Biochemist: How does this starting minibinder sit on its target, a bacterial HTH marR-type domain-containing protein?

Target: MAQDPAPTPPAGADVDADALDRIVGQWRRERPDLDPSPMHVIGRISRLHWALEERLLRVFGRYDMGRGEFDVLATLRRSGAPFELNAGELSGSTMVTSGAVTKRVDRLERAGLVTRRAAEGDARGRLIRLTDQGRELIDDLVGEHLDNESHLLAGLTPDEQATLTHLLRKLGRTLPD

Starting binder: SEREEEIEEIIYLLKALKYGIENSTDDVEDAIKKGLPLSIVRKHASKLEYNIAMFESAQERLKKVLQ

Folding the sequences together gives this model.
Amino acid sequence: MAQDPAPTPPAGADVDADALDRIVGQWRRERPDLDPSPMHVIGRISRLHWALEERLLRVFGRYDMGRGEFDVLATLRRSGAPFELNAGELSGSTMVTSGAVTKRVDRLERAGLVTRRAAEGDARGRLIRLTDQGRELIDDLVGEHLDNESHLLAGLTPDEQATLTHLLRKLGRTLPD
Amino acid sequence: SEREEEIEEIIYLLKALKYGIENSTDDVEDAIKKGLPLSIVRKHASKLEYNIAMFESAQERLKKVLQ
Repeated sequence: MAQDPAPTPPAGADVDADALDRIVGQWRRERPDLDPSPMHVIGRISRLHWALEERLLRVFGRYDMGRGEFDVLATLRRSGAPFELNAGELSGSTMVTSGAVTKRVDRLERAGLVTRRAAEGDARGRLIRLTDQGRELIDDLVGEHLDNESHLLAGLTPDEQATLTHLLRKLGRTLPD
Repeated sequence: SEREEEIEEIIYLLKALKYGIENSTDDVEDAIKKGLPLSIVRKHASKLEYNIAMFESAQERLKKVLQ
């Protein structure tokens, strides 16, 4: 039997390092001709992505938004005063299509967090800008978001975080788009 | 109370996932309407599936806490 059971996403936080050890052990017994050690890395990245995403989403939910809305607001905020970008700049920075950006902007505009205007001299250009309410909200949220991320990483020393960053960057460079 | 705090944290997670499900559903629809390659549609559908799975996981935890 050559099929590898896919790990299922865990409920809540991923604290189940023993499940990966157990799965690898099962494969070593059933197929001693194979090396299952890559599962230790790939499986943990997948479980960490799930667990970390849950912890990040809770913060966004406190502000009655999701990741997509946060990404738009954060991009506008970090662009500097007057916190205004065209849809193409937002699309490039948030890694979604311009159509997807438009739908997220529609929701944020209805919530009073951004406004839109036509760019002068460019009838196709739409400019999206934080409102005062939007700026105040994202300033609070970014602070809570980064504090949360710092707590999530606190189990690693600064040197370990730097090593992890390097290794993740190295792995990412060798993967196709 | 600890129970009330736990319920509140689960509700925050469900709220964020509501938006994620809406956005990924809209992204699938938009990709289909624009005639984008099937590989792009599948990427958006995978995000939708992921968001739904996490929503179901959070709902199951809520059921346990309310028990």

Structural biologist: Binder L13, A16 and L17 gather around target L57, with binder Y12 and Y19 lying alongside. Further along that first helix, acidic residues face target K103, R104 and R107. The second helix covers target W50. All structures and outcomes here are a model's predictions, plausible but unconfirmed by measurement.

Biochemist: What happens with L13E and M54I?

Structural biologist: L13 touches target E54 and L57; M54 touches target W50, E53 and E54. Predicted affinity is much lower. I54 reaches target L57, while E13 leaves it and pairs with target R58. Repulsion from target E54 may contribute.

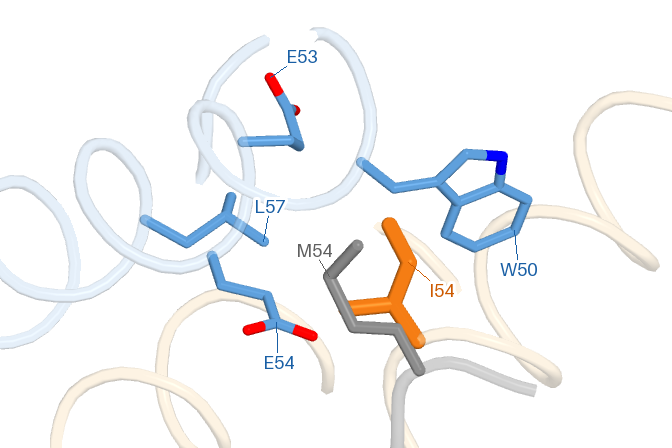
M54I beside target W50 and L57, with the old side chain gray, the new orange and target residues blue. Here and below, any dashes link polar atoms that lie close in one sampled model; the description keeps to bonds found in a majority of the models.

Biochemist: And Y12G, Y19R and D26E?

Structural biologist: Y12 lies against target R58, G61 and R62, Y19 against target D64 to G66, and D26 against target K103 and R107. The combination is predicted to be very damaging. No reliable pose emerges, perhaps because both rings are lost.

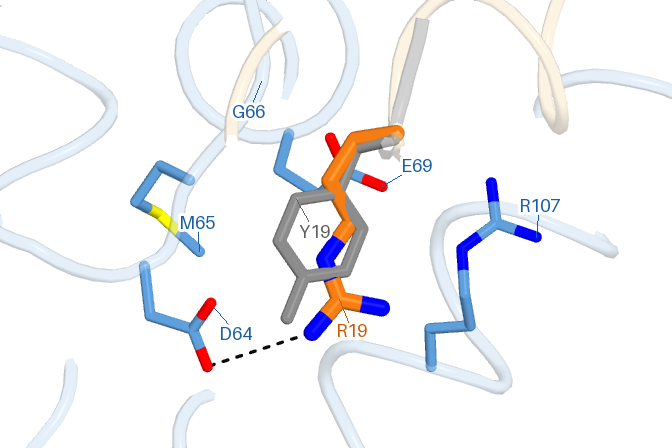
Y19R near target D64, M65 and G66.

Biochemist: What about N23D with Y50F?

Structural biologist: N23 hydrogen-bonds to target E69 and R107, and Y50 to target H49. Predicted affinity is higher, making this the parent sequence for further mutations. D23 forms salt bridges with target R104 and R107 despite nearby E69, and F50 adds contact with target E53. Either could help.

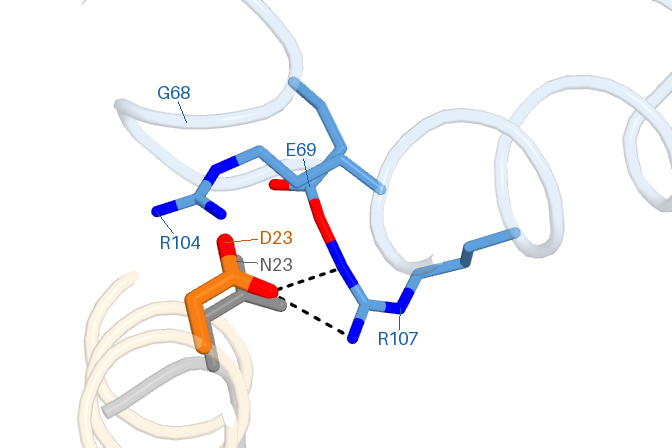
N23D among target E69, R104 and R107.

Biochemist: K15Q, A16M and L36Q?

Structural biologist: A16 sits against target L57, while the other two only graze the target. Predicted affinity is far lower, with no dependable pose. Methionine may be too large there.

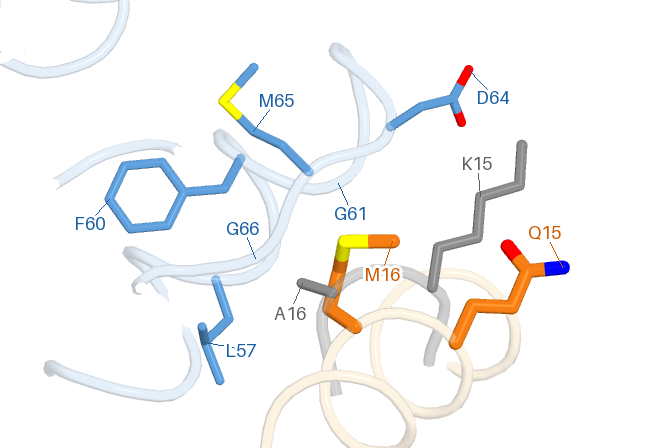
A16M and K15Q near target L57, G61 and D64.

Biochemist: How do E8Q, D30E and I32K fare?

Structural biologist: Only D30 has a steady contact, a hydrogen bond to target T97. The set is predicted to be advantageous and joins the parent sequence. The longer E30 reaches target K103, a possible benefit, though Q8 and K32 could act indirectly.

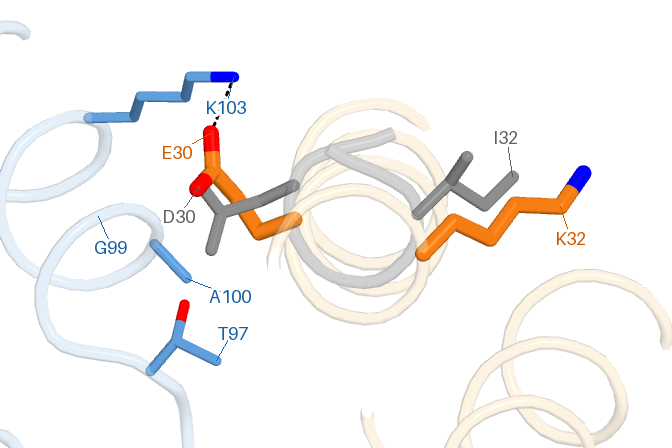
D30E and I32K with target T97 and K103.

Biochemist: Y12L with L36K?

Structural biologist: Y12 covers target R58, G61 and R62; L36, in the binder's loop, brushes target T97. This variant has much lower predicted affinity. L12 loses target R58 and K36 makes no lasting contact, so the ring's breadth may matter.

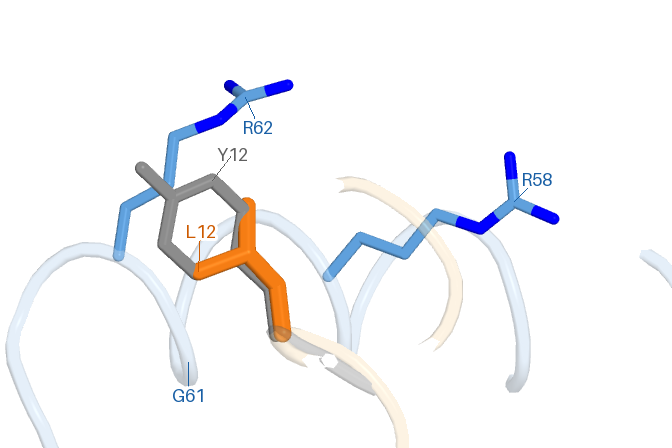
Y12L beside target R58, G61 and R62.

Biochemist: What of D23N, E30D and R61K?

Structural biologist: D23 pairs with target R104 and R107, E30 with target K103, and R61 with target E54. Predicted affinity is about unchanged, and the parent sequence stays. N23 hydrogen-bonds instead, D30 loses its bridge and K61 keeps one, suggesting that the bridges from 23 and 30 are dispensable.

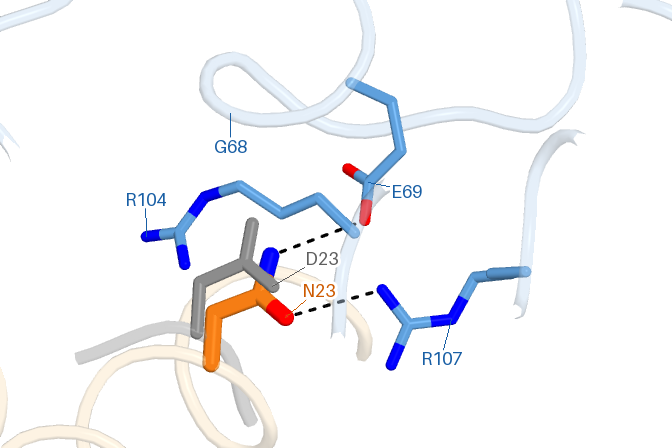
D23N among target E69, R104 and R107.

Biochemist: L13R and M54V?

Structural biologist: L13 and M54 cover the target's W50 to L57 stretch. These mutations are predicted to be severely damaging. No pose is convincing; added charge and a shorter side chain probably spoil the hydrophobic fit.

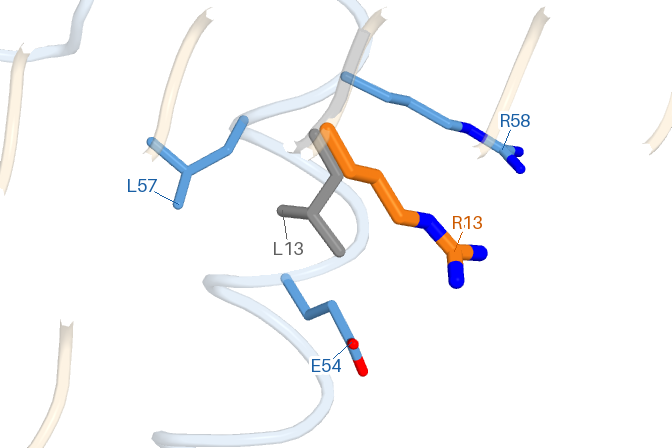
L13R near target E54, L57 and R58.

Biochemist: And D27S with M54Q?

Structural biologist: D27 pairs with target R104, and M54 rests on target W50, E53 and E54. Predicted affinity is much lower. Both replacements only skim the target, so lost charge pairing and lost packing are both plausible causes.

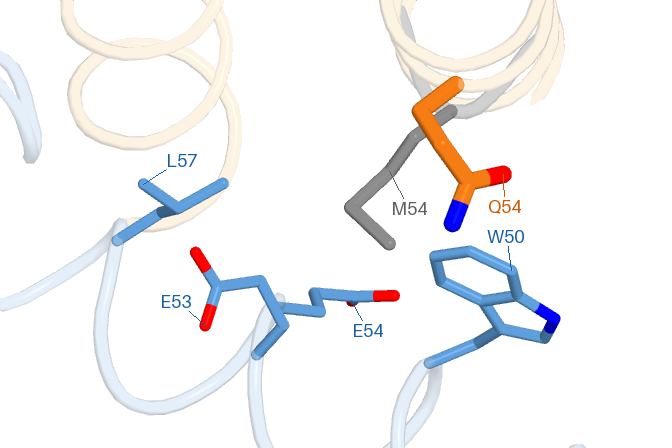
M54Q beside target W50, E53 and E54.

Biochemist: Y19F with D23N?

Structural biologist: Y19 hydrogen-bonds to target D64, and D23 bridges target R104 and R107. The pair is predicted to be tolerated, without displacing the parent sequence. N23 again hydrogen-bonds, and F19 stays against target D64 to G66, suggesting that the ring matters more than its hydroxyl.

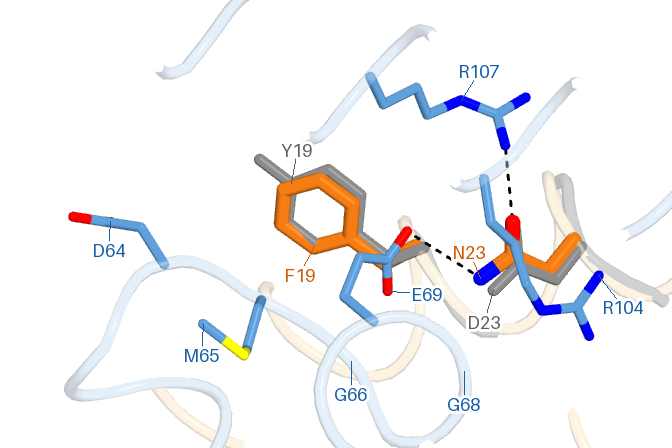
Y19F and D23N with target D64, E69 and R107.

Biochemist: How about E22G, E49Q and F50L?

Structural biologist: The glutamates make little or no contact, while F50 meets target H49, W50 and E53. Predicted affinity is lower. L50 retains only target W50, and glycine may weaken the binder's first helix.

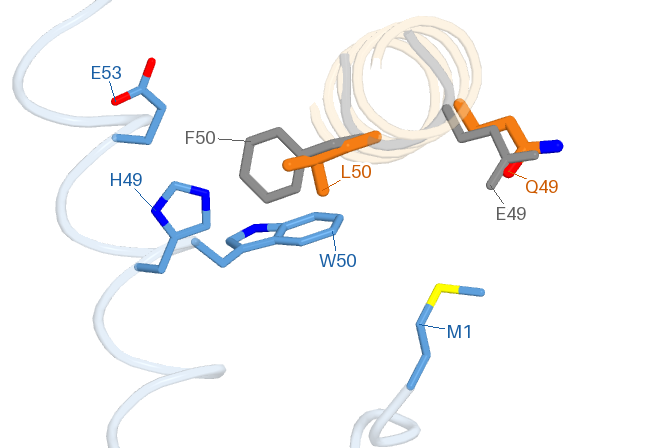
F50L and E49Q near target H49, W50 and E53.

Biochemist: D26Q and D27I?

Structural biologist: These aspartates pair with target K103, R104 and R107. Predicted affinity is similar, so the parent sequence stands. Q26 meets target G99 and A100, and I27 target V96 and A100; that packing may offset the lost salt bridges.

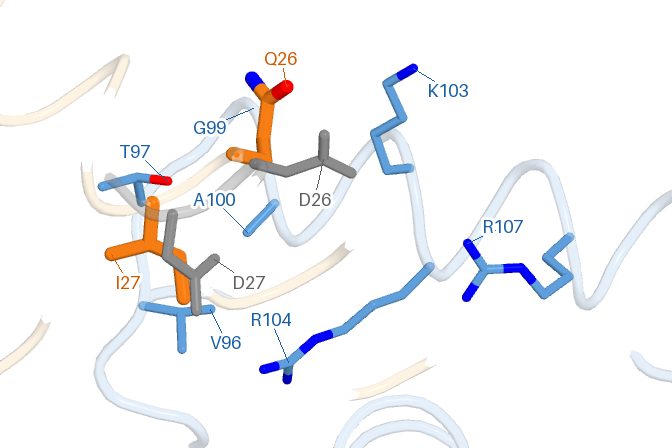
D27I and D26Q near target V96, A100 and R104.

Biochemist: What do D23Y, E30D and F50Y do?

Structural biologist: D23 and E30 engage the target's basic patch, and F50 its W50 region. They are predicted to be very damaging to replace this way. Y23 contacts target E69, K103 and R104, D30 disengages, and Y50 hydrogen-bonds to the target backbone. Binder D26 and D27 lose salt bridges, possibly through crowding by Y23.

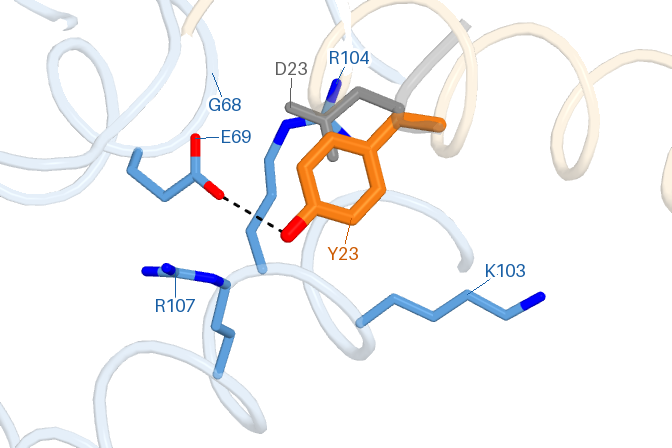
D23Y among target E69, K103 and R104.

Biochemist: I10L and K34A?

Structural biologist: I10 has no stable contact, and K34 grazes target S98. Predicted affinity is higher, and both mutations enter the parent sequence. A34 merely brushes target T97. Elsewhere, binder E29 pairs with target K103 and binder Y19 bonds to target D64's backbone, but the mutated residues' own contacts don't explain the gain.

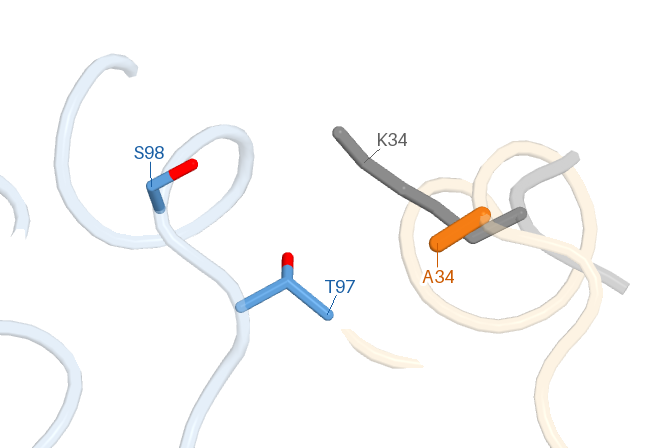
K34A beside target T97 and S98.

Biochemist: D27G with F50L?

Structural biologist: D27 contacts target V96 and R104; F50 spans target H49, W50 and E53. The variant's predicted affinity is lower. G27 loses contact and L50 keeps only target W50, so either loss could be responsible.

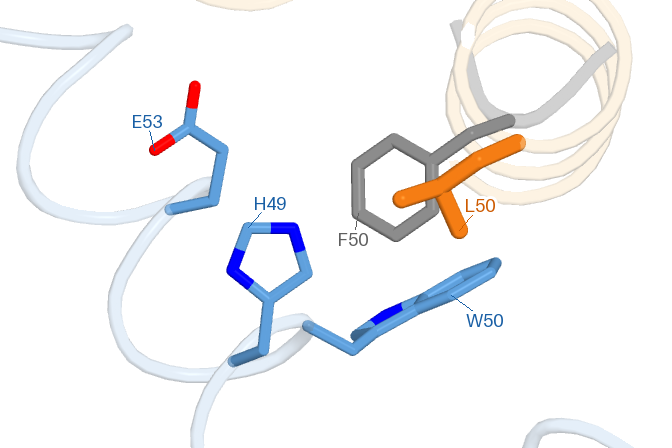
F50L beside target H49, W50 and E53.

Biochemist: And D23Q with E30T?

Structural biologist: D23 pairs with target R104 and R107, and E30 with target K103. Predicted affinity is far lower. Q23 hydrogen-bonds to target G68's backbone and T30 to target T97. Neighboring salt bridges also disappear, which may compound the loss of charge.

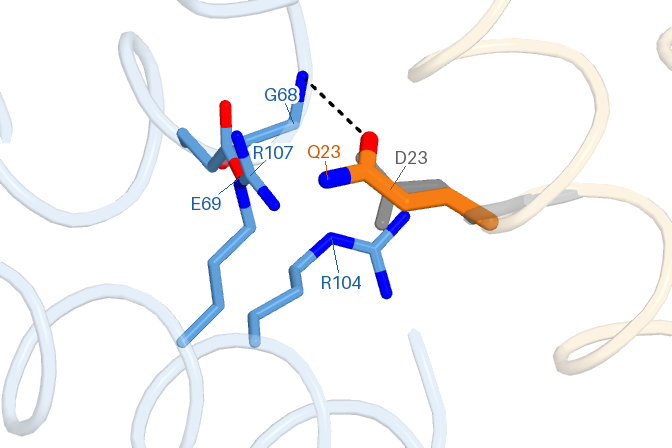
D23Q near target G68, R104 and R107.

Biochemist: A16L, L36V and R61P?

Structural biologist: A16 meets target L57, L36 skims target T97, and R61 pairs with target E54. The set is predicted to be highly damaging, leaving no trustworthy pose. Leucine may crowd the interface, and proline may disrupt the second helix.

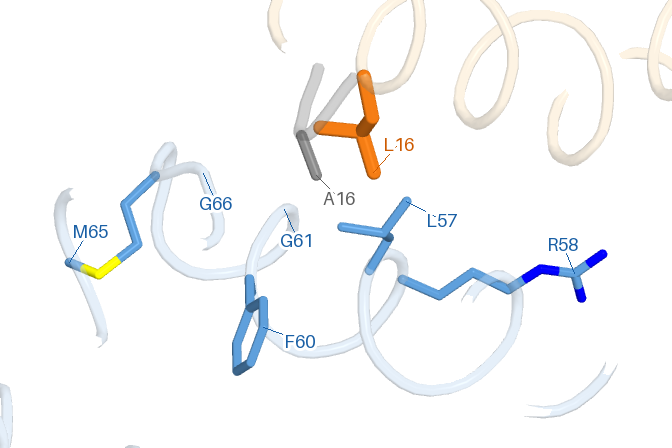
A16L near target L57, F60 and M65.

Biochemist: What about A16F and D23K?

Structural biologist: A16 nestles against target L57, and D23 against target R104 and R107. Predicted affinity is much lower, and the placement is uncertain. Bulk at 16 and a positive charge facing arginines are both suspects.

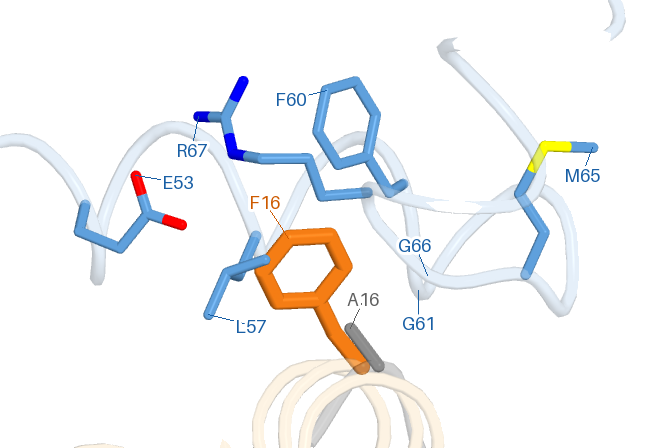
A16F, overlaid on the parent sequence's pose, near target L57, F60 and M65.

Biochemist: Which design comes out best?

Structural biologist: The one carrying E8Q, I10L, N23D, D30E, I32K, K34A and Y50F. Its predicted affinity is much higher than the starting design's, and its interface is confidently modelled.

Final binder: SEREEEIQELIYLLKALKYGIEDSTDDVEEAKKAGLPLSIVRKHASKLEFNIAMFESAQERLKKVLQ

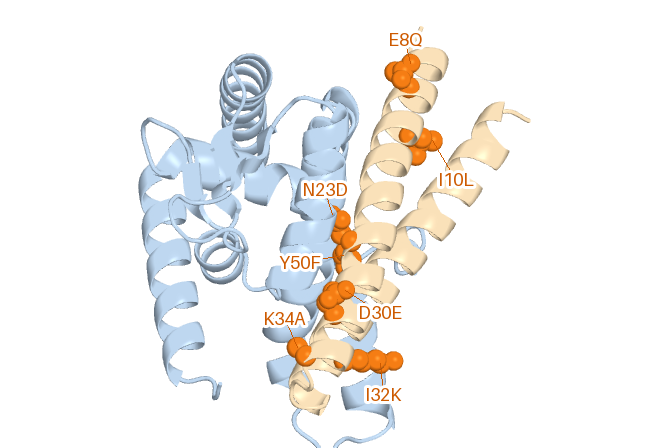
The final complex, with the target pale blue, the binder pale orange and mutated side chains as orange spheres.

Biochemist: So what does this target want from a binder?

Structural biologist: The predictions favor a hydrophobic center over target W50 and L57: leucine at binder 13, a small alanine at 16, phenylalanine at 50 and methionine at 54, supported by the unvaried L17 and A53. They also favor aromatic rings at binder 12 and 19, along target R58 to G66.

Facing target K103, R104 and R107, they favor a broadly acidic stretch from binder 23 to 30, although asparagine fits at 23 and Q26 with I27 is tolerated. Because mutations come in groups, each preference is an inference. The predictions argue against charge at 13, bulk at 16, larger residues at 23, losing the rings at 12, 19 or 50, and glycine or proline within the helices.